# Mutating a nanobody against a winged helix-turn-helix protein

The target was a winged helix-turn-helix domain-containing protein from Hyphomicrobiales, possibly a single domain of it: MSHDLIFVTEGQLAKRLGLTLDMLKTALPAATQAGFPDPDPLFANRRYWPACSAWLDRRYGLSGSADGPYPPDEQEPWKPKAG

The starting nanobody was: QLQLVESGGGLVQAGGSMRLSCAASGTISNYILGWHRQAPGKQRELVARIIVEEPRYDDSVKGRFTISRDNTKNTVYLQMNSLKVEDTAVYYCAAISVLLILLGIARAYWGQGTQVTVSS

The two are predicted to dock like this:
Amino acid sequence: MSHDLIFVTEGQLAKRLGLTLDMLKTALPAATQAGFPDPDPLFANRRYWPACSAWLDRRYGLSGSADGPYPPDEQEPWKPKAG
Amino acid sequence: QLQLVESGGGLVQAGGSMRLSCAASGTISNYILGWHRQAPGKQRELVARIIVEEPRYDDSVKGRFTISRDNTKNTVYLQMNSLKVEDTAVYYCAAISVLLILLGIARAYWGQGTQVTVSS
């Protein structure tokens, strides 16, 4: 993957996330409501990839969530912090 | 249900190197894959994660640790160089679906952990 693609189309975004385009299109309405980066009209309606990546990291709990990953012997669904 | 099995841990002297492996029971292509560690008396913390081919690292391990993946073997690796006593912990492999994160339904799969002990 080329670092020249800082702004990505939906097809390029799906590829970077390991999703099919249909999977991404299905999930984008919910993700957008939760603050996933919007397309930027100044950049041909493409999304800024570093912002997309950072958003995923925050939802995964990579920014120091107190509710981080659970022990293997007592598992609950991972939950993002209320915001 | 995805099952993860870590291997490669053990005892190593400070300054040494070690490679951890995490074998997945199925396709990992649409998962964020990560290594976490938990030292005695501390909370589990993220060490490294990889989204397809884009890694990120905790500042404490940058330049010393490398996360990588082999999609043909459904395996994720953590190469640990210049090990310090402070790296002593149980290391856990984790996987979480990118699709479910986007949908707001995050569920992580965890391995059992492998002990890494760095002696001075």

The site was mostly helical. Target L17, L19, M23, A27, A31, F36 and W55 offered a hydrophobic surface to the nanobody's CDR3, while target R16, W49 and D57 met CDR2. Target Y60 lay against binder I32, H36 and I96. Numbering is sequential along each chain and follows no antibody scheme.

All structures and outcomes here were computed, and none was measured in an experiment. Each mutant was made from the best design so far, called the parent, and compared with it.

## I96K and L99F

The mutant carrying I96K and L99F came out ahead in the prediction and became the parent. In CDR3, L99 had rested on target M23, and the larger F99 ring also covered T26 and A27. K96 still packed against target Y60 and added a hydrogen bond to its backbone, as lysine's long stem and polar tip allow. Either mutation could have supplied the gain.

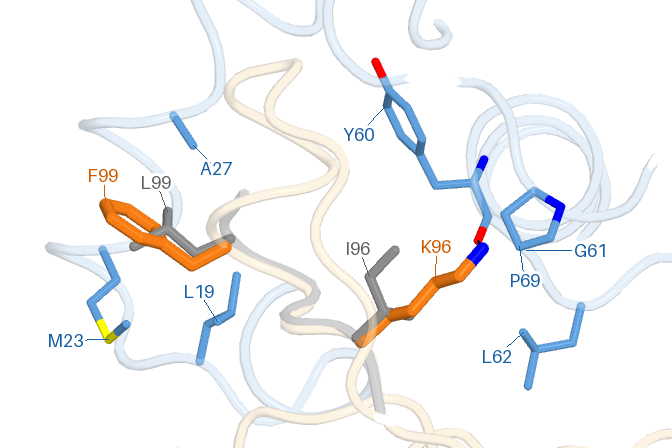
I96K and L99F near target M23, A27 and Y60, with old side chains in gray, new ones in orange and target residues in blue. Throughout, dashed lines are the polar contacts of just the one model drawn; only those that persist from model to model count as bonds in the text.

## E54Q, I101S and A106F

Together, E54Q, I101S and A106F came out behind. In a shifted pose, Q54 in CDR2 stayed against target W49 but hydrogen-bonded to the R16 backbone instead. In CDR3, F106 gained packing on target R59, while S101 lost the isoleucine's contact with target Y60. Shrinking that hydrophobic side chain may have cost more than the ring returned.

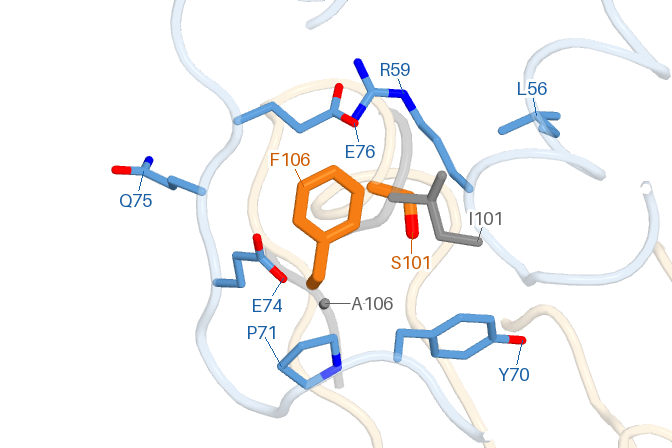
A106F and I101S with target L56, R59 and Y70.

## I105V

I105V finished level with the parent and was not kept. This CDR3 isoleucine had only grazed target Y60 and E76, so little was apparently lost when valine made no lasting contact.

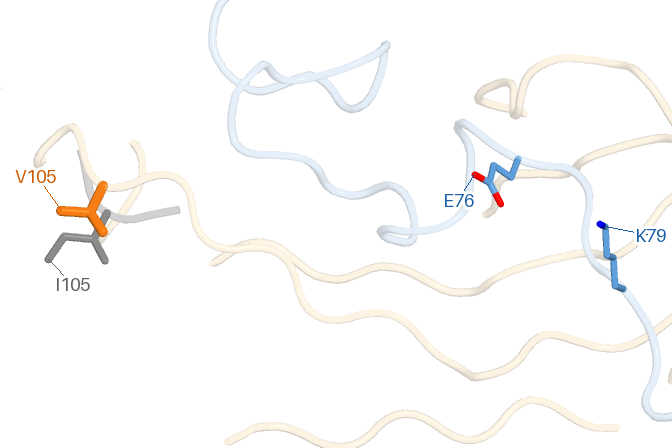
I105V beside target E76 and K79.

## I101V, L102Y and G104Y

The CDR3 combination of I101V, L102Y and G104Y fell far behind in the prediction. Binder L102 had nestled among target A27, A31, F36 and W55, with a backbone-to-backbone hydrogen bond to A31. The mutant could not be placed reliably, so its contacts were unknown. Tyrosine may have been too bulky for that pocket, though trimming I101 or replacing the flexible G104 could also have mattered.

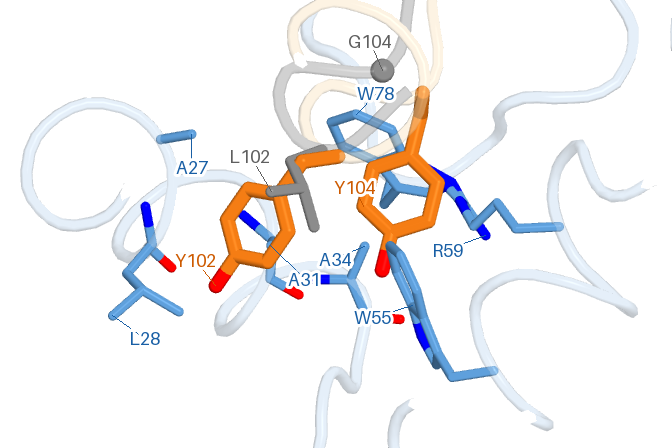
L102Y and G104Y laid onto the parent's pose, near target A27, A31 and W55.

## E53D, L102I and I105L

With E53D, L102I and I105L, the mutant came out far behind. No dependable pose emerged. Binder E53 and I105 had scarcely reached the target, which made the well-packed L102 the likeliest source of trouble. Isoleucine matches leucine in size but branches closer to the backbone, so shape may have mattered.

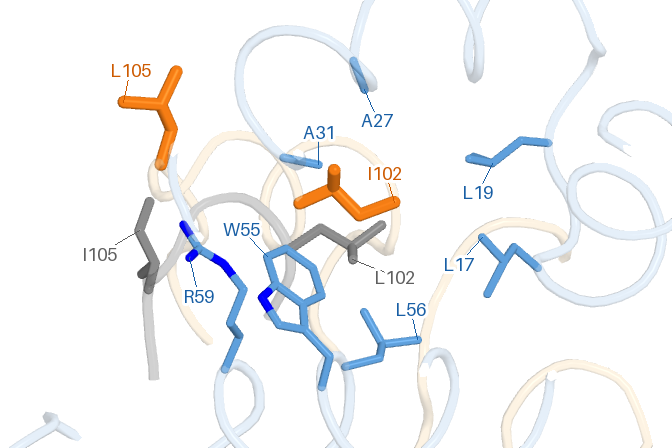
L102I and I105L with target A27, A31, W55 and L56.

## R56K

R56K came out ahead and was carried forward. This CDR2 arginine had formed a salt bridge with target D57 in the starting design, but only brushed it in the parent. Lysine restored the bridge.

The pose also shifted, so that binder H36 and the G34 backbone hydrogen-bonded to target Y60 and binder R49 packed against it. Binder L46 and R49 left target L62, and I101 left target Y60. The benefit may have come from this reseating as well as from the charge pair.

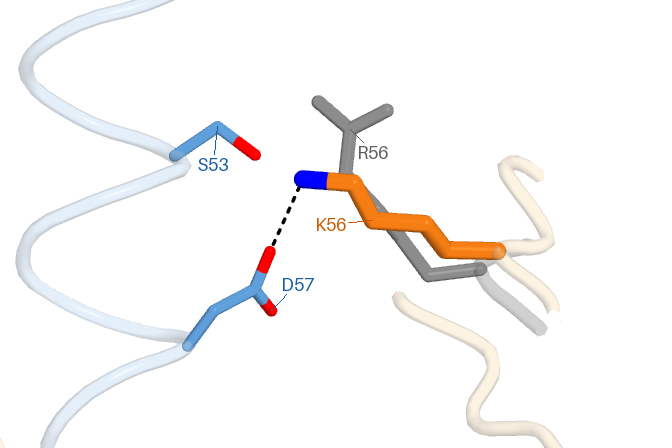
R56K beside target S53 and D57.

## N30V and R107F

Pairing N30V with R107F put the mutant far behind. Both positions, in CDR1 and CDR3 respectively, were marginal to the interface before and after, so their own contacts did not explain the drop. The pose moved, however, breaking the hydrogen bond from binder H36 to target Y60 and taking binder I101 and A106 off target W55 and Y70.

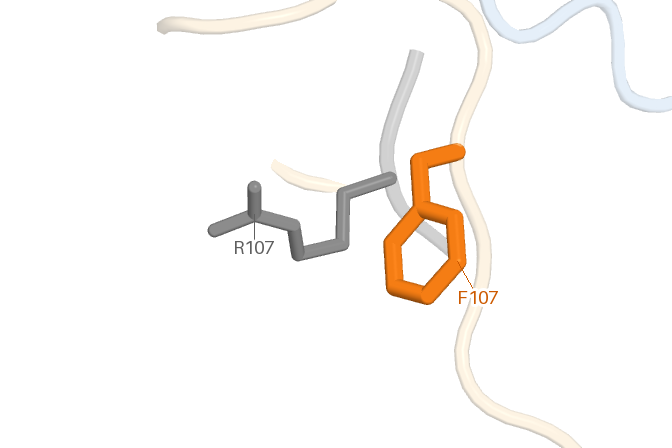
R107F with the parent laid onto the new pose and no target residue close enough to draw.

## E54M and G104K

The prediction placed E54M with G104K far behind the parent. M54 packed on target R16 and W49 but could not keep the glutamate's salt bridge to R16. K104 reached target A30 and A34, whereas glycine had made only glancing contacts. The hydrogen bond between binder H36 and target Y60 also disappeared. New packing apparently did not offset the lost polar contacts or loop flexibility.

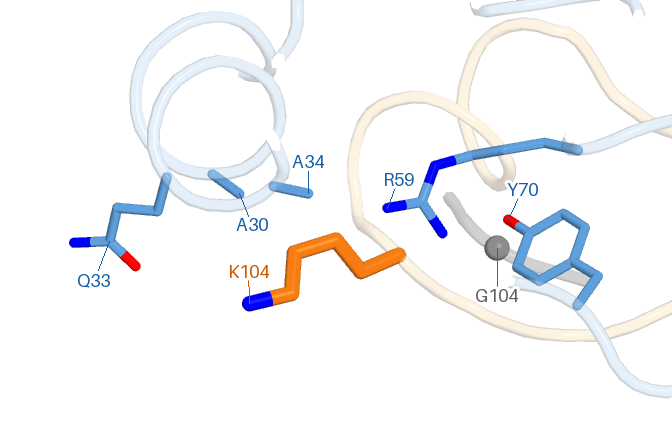
G104K near target A30, Q33 and A34.

## G34S

G34S came out behind. The CDR1 glycine had hydrogen-bonded to target Y60 through its backbone. Serine both bonded to and packed on that tyrosine, but the pose shifted, and binder H36 lost its bond to Y60, R49 its packing there, and K96 a bond to the target R59 backbone. Even a small side chain seemed to crowd this spot.

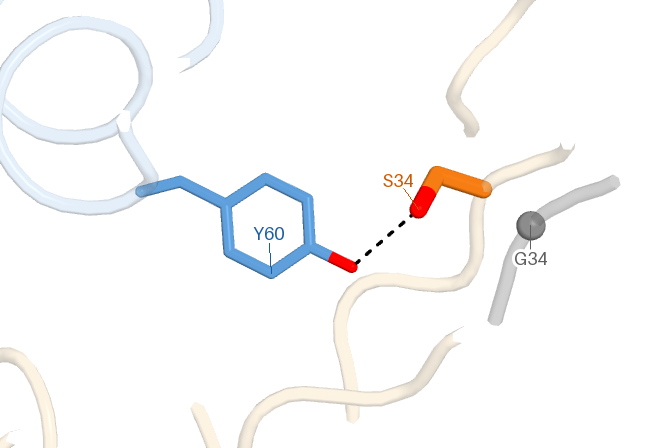
G34S next to target Y60.

## F99R, L102Y and G104Y

The mutant with F99R, L102Y and G104Y ended far behind. It had no trustworthy pose from which to read contacts. F99 had covered target M23, T26 and A27, where a charged arginine was probably a poor match. Both tyrosines had also appeared in an earlier mutant that could not be placed, so F99R need not have been responsible.

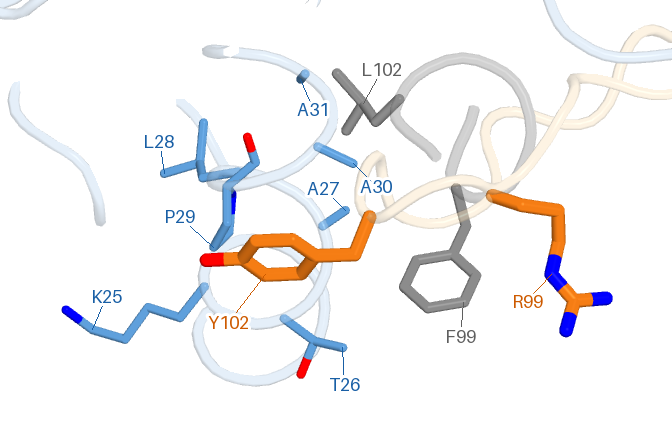
L102Y and F99R laid onto the parent's pose, near target T26, A27 and A31.

## S29G, E54D and P55T

S29G, E54D and P55T together came out ahead in the prediction, giving a new parent. G29 in CDR1 remained at the fringe, and position 55 in CDR2 had no persistent contact as either residue. The shorter D54 kept its packing on target W49 but gave up the salt bridge to R16. As the pose shifted, binder R49 and A106 also lost packing on target Y60 and Y70. These contacts did not explain the gain, though altered loop geometry might have contributed.

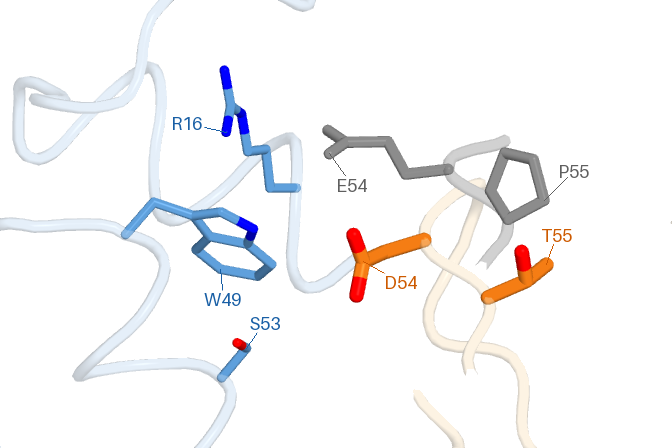
E54D and P55T with target R16, W49 and S53.

## K96F, I101D and A108N

Combining K96F, I101D and A108N in CDR3 left the mutant far behind. F96 packed on target Y60, L62 and Y70 but lost the lysine's bond to the R59 backbone, and N108 reached target Y70. D101 exchanged packing on target W55, L56 and R59 for a salt bridge to R59, plus a hydrogen bond and packing with Y60.

In the shifted pose, binder G34 and H36 both lost their hold on Y60. The new contacts probably could not repay that loss and the removal of hydrophobic packing at 101.

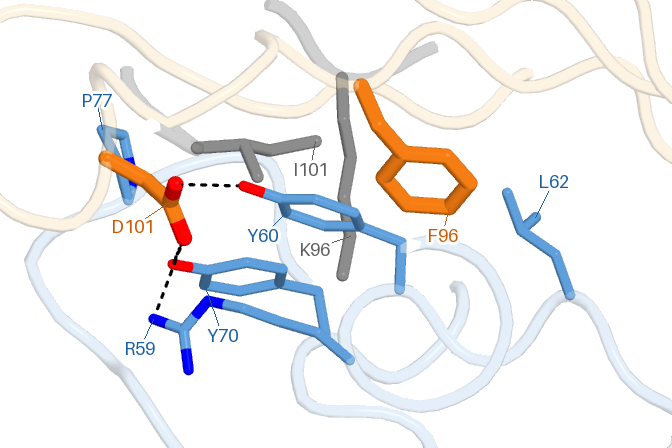
I101D and K96F near target R59, Y60 and Y70, with the parent laid onto the new pose.

## N30A

N30A made no real difference to the prediction, and the parent stayed. Asparagine and alanine both merely skimmed target L17, G18 and L19, suggesting that this CDR1 amide contributed little.

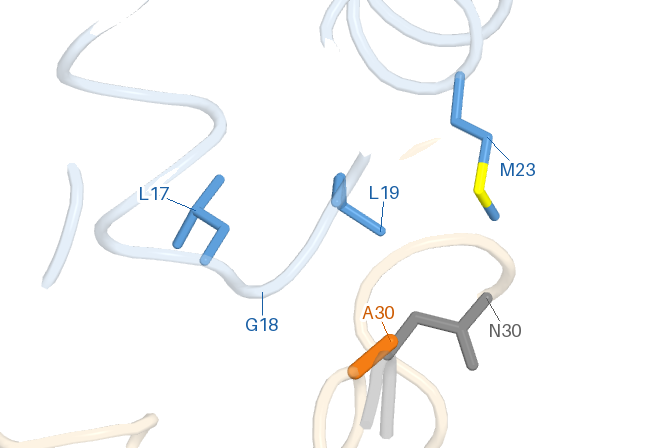
N30A beside target L17, G18, L19 and M23.

## A106Y

The A106Y mutant came out about even and was not adopted. Alanine had hardly touched the target, whereas tyrosine packed on target R59 and L62. The pose moved, and binder K96 gained bonds to the backbone of target Y60 and L62. The contacts did not reveal why these additions brought no advantage.

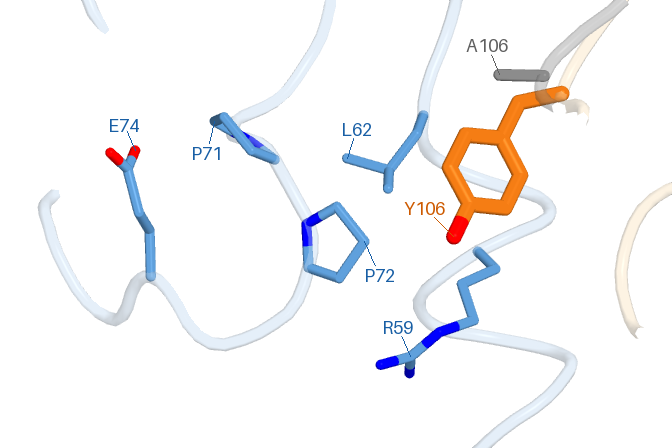
A106Y with target R59, L62 and E74.

## K96I and F99E

K96I with F99E came out far behind. The restored isoleucine packed on target Y60 but could not bond to the R59 backbone. E99 held only target M23, losing T26 and A27, and set a charge against a largely nonpolar patch. The pose shifted too, and binder H36 stopped packing on Y60. The result supported K96 and F99 as a pair without separating their effects.

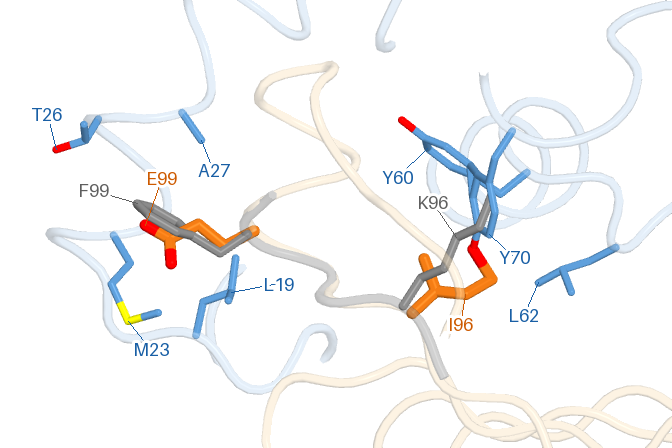
F99E and K96I near target M23, T26, A27 and Y60.

## G34A

In the prediction, G34A fell behind the parent. Packing on target Y60 replaced the glycine's backbone hydrogen bond, and a new bond from binder K96 to the Y60 backbone did not compensate. As with serine, the likely lesson was that the tyrosine needed the room glycine left.

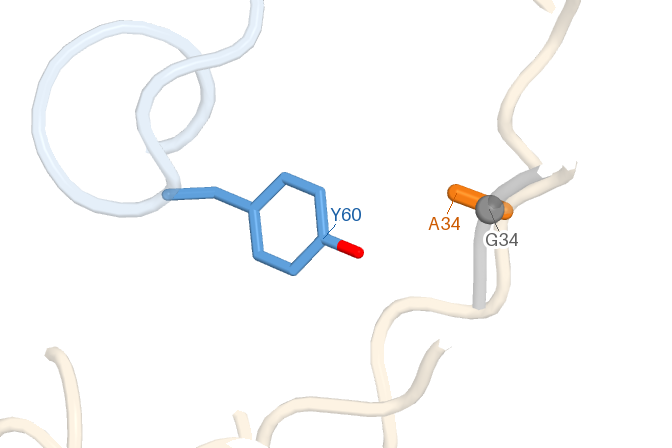
G34A next to target Y60.

## L102V

On its own, L102V came out far behind. Leucine had filled the space among target A27, A31, F36 and W55, and with valine no convincing pose was found. This isolated position 102 as sensitive. Valine, shorter and branched near the backbone, probably could not fill the pocket in the same way.

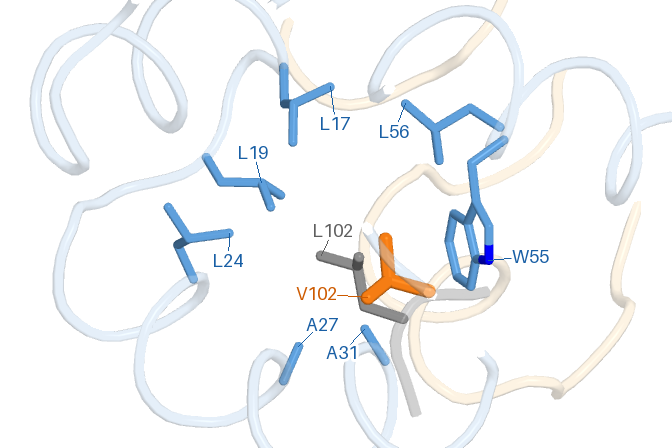
L102V among target L24, A27, A31 and W55.

## K56E

The charge reversal K56E came out behind. Lysine's salt bridge to target D57 was lost, the pose shifted, and glutamate found no stable partner, consistent with repulsion between acidic side chains.

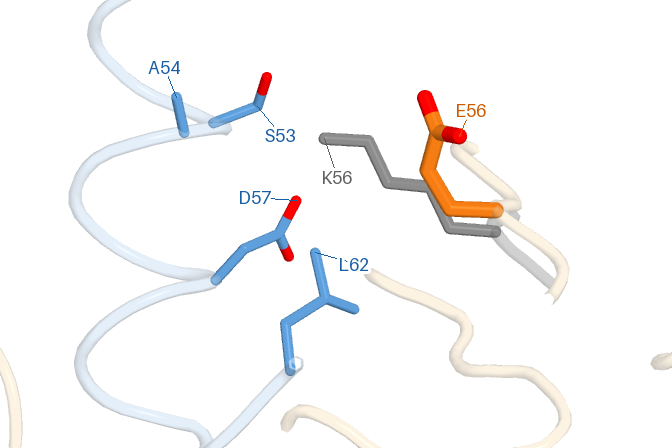
K56E near target S53 and D57.

## The best design and what the target wants

The best design carried S29G, E54D, P55T, R56K, I96K and L99F. It came out far ahead of the start in the prediction, with a confidently modelled interface.

Its sequence was: QLQLVESGGGLVQAGGSMRLSCAASGTIGNYILGWHRQAPGKQRELVARIIVEDTKYDDSVKGRFTISRDNTKNTVYLQMNSLKVEDTAVYYCAAKSVFLILLGIARAYWGQGTQVTVSS

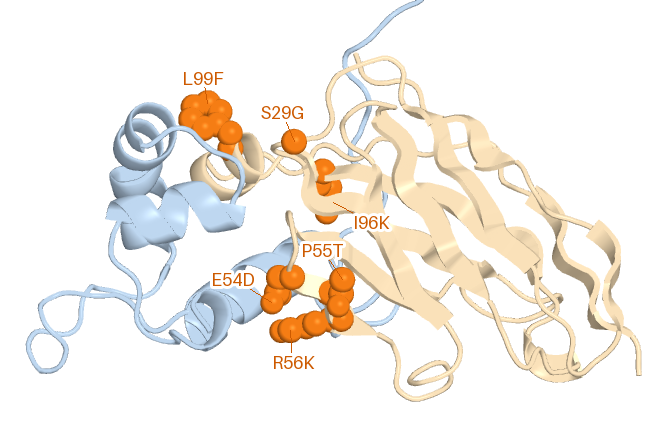
The whole final complex, with the target in pale blue, the binder in pale orange and side chains that differ from the start as orange spheres.

The predictions favored a hydrophobic CDR3 with a precise shape. Above all, that meant leucine at 102, against target A27, A31, F36 and W55, since every mutant that replaced it fell far behind. Around it, binder F99 covered target M23, T26 and A27, V98 lay on target L17 and L19, and I101 met target W55, L56 and R59.

At target Y60, the favored arrangement was glycine at binder 34, a hydrogen bond from H36, and packing from I32 and K96, with the lysine also bonding to the nearby target backbone. Target D57 was best matched by positive charge, from binder R49 and K56. Binder D54 packed on target W49, and the best design managed without a salt bridge to R16.

The predictions argued against even a small side chain at 34, an acid at 56 and a reshaped residue at 102. Polar or charged replacements at 99 and 101, and large ones at 104, also looked unfavorable, though they were tried only alongside other mutations. Single changes at the peripheral positions 30, 105 and 106 offered nothing, and extra contacts were a poor trade whenever the hydrogen bonds to target Y60 were disturbed.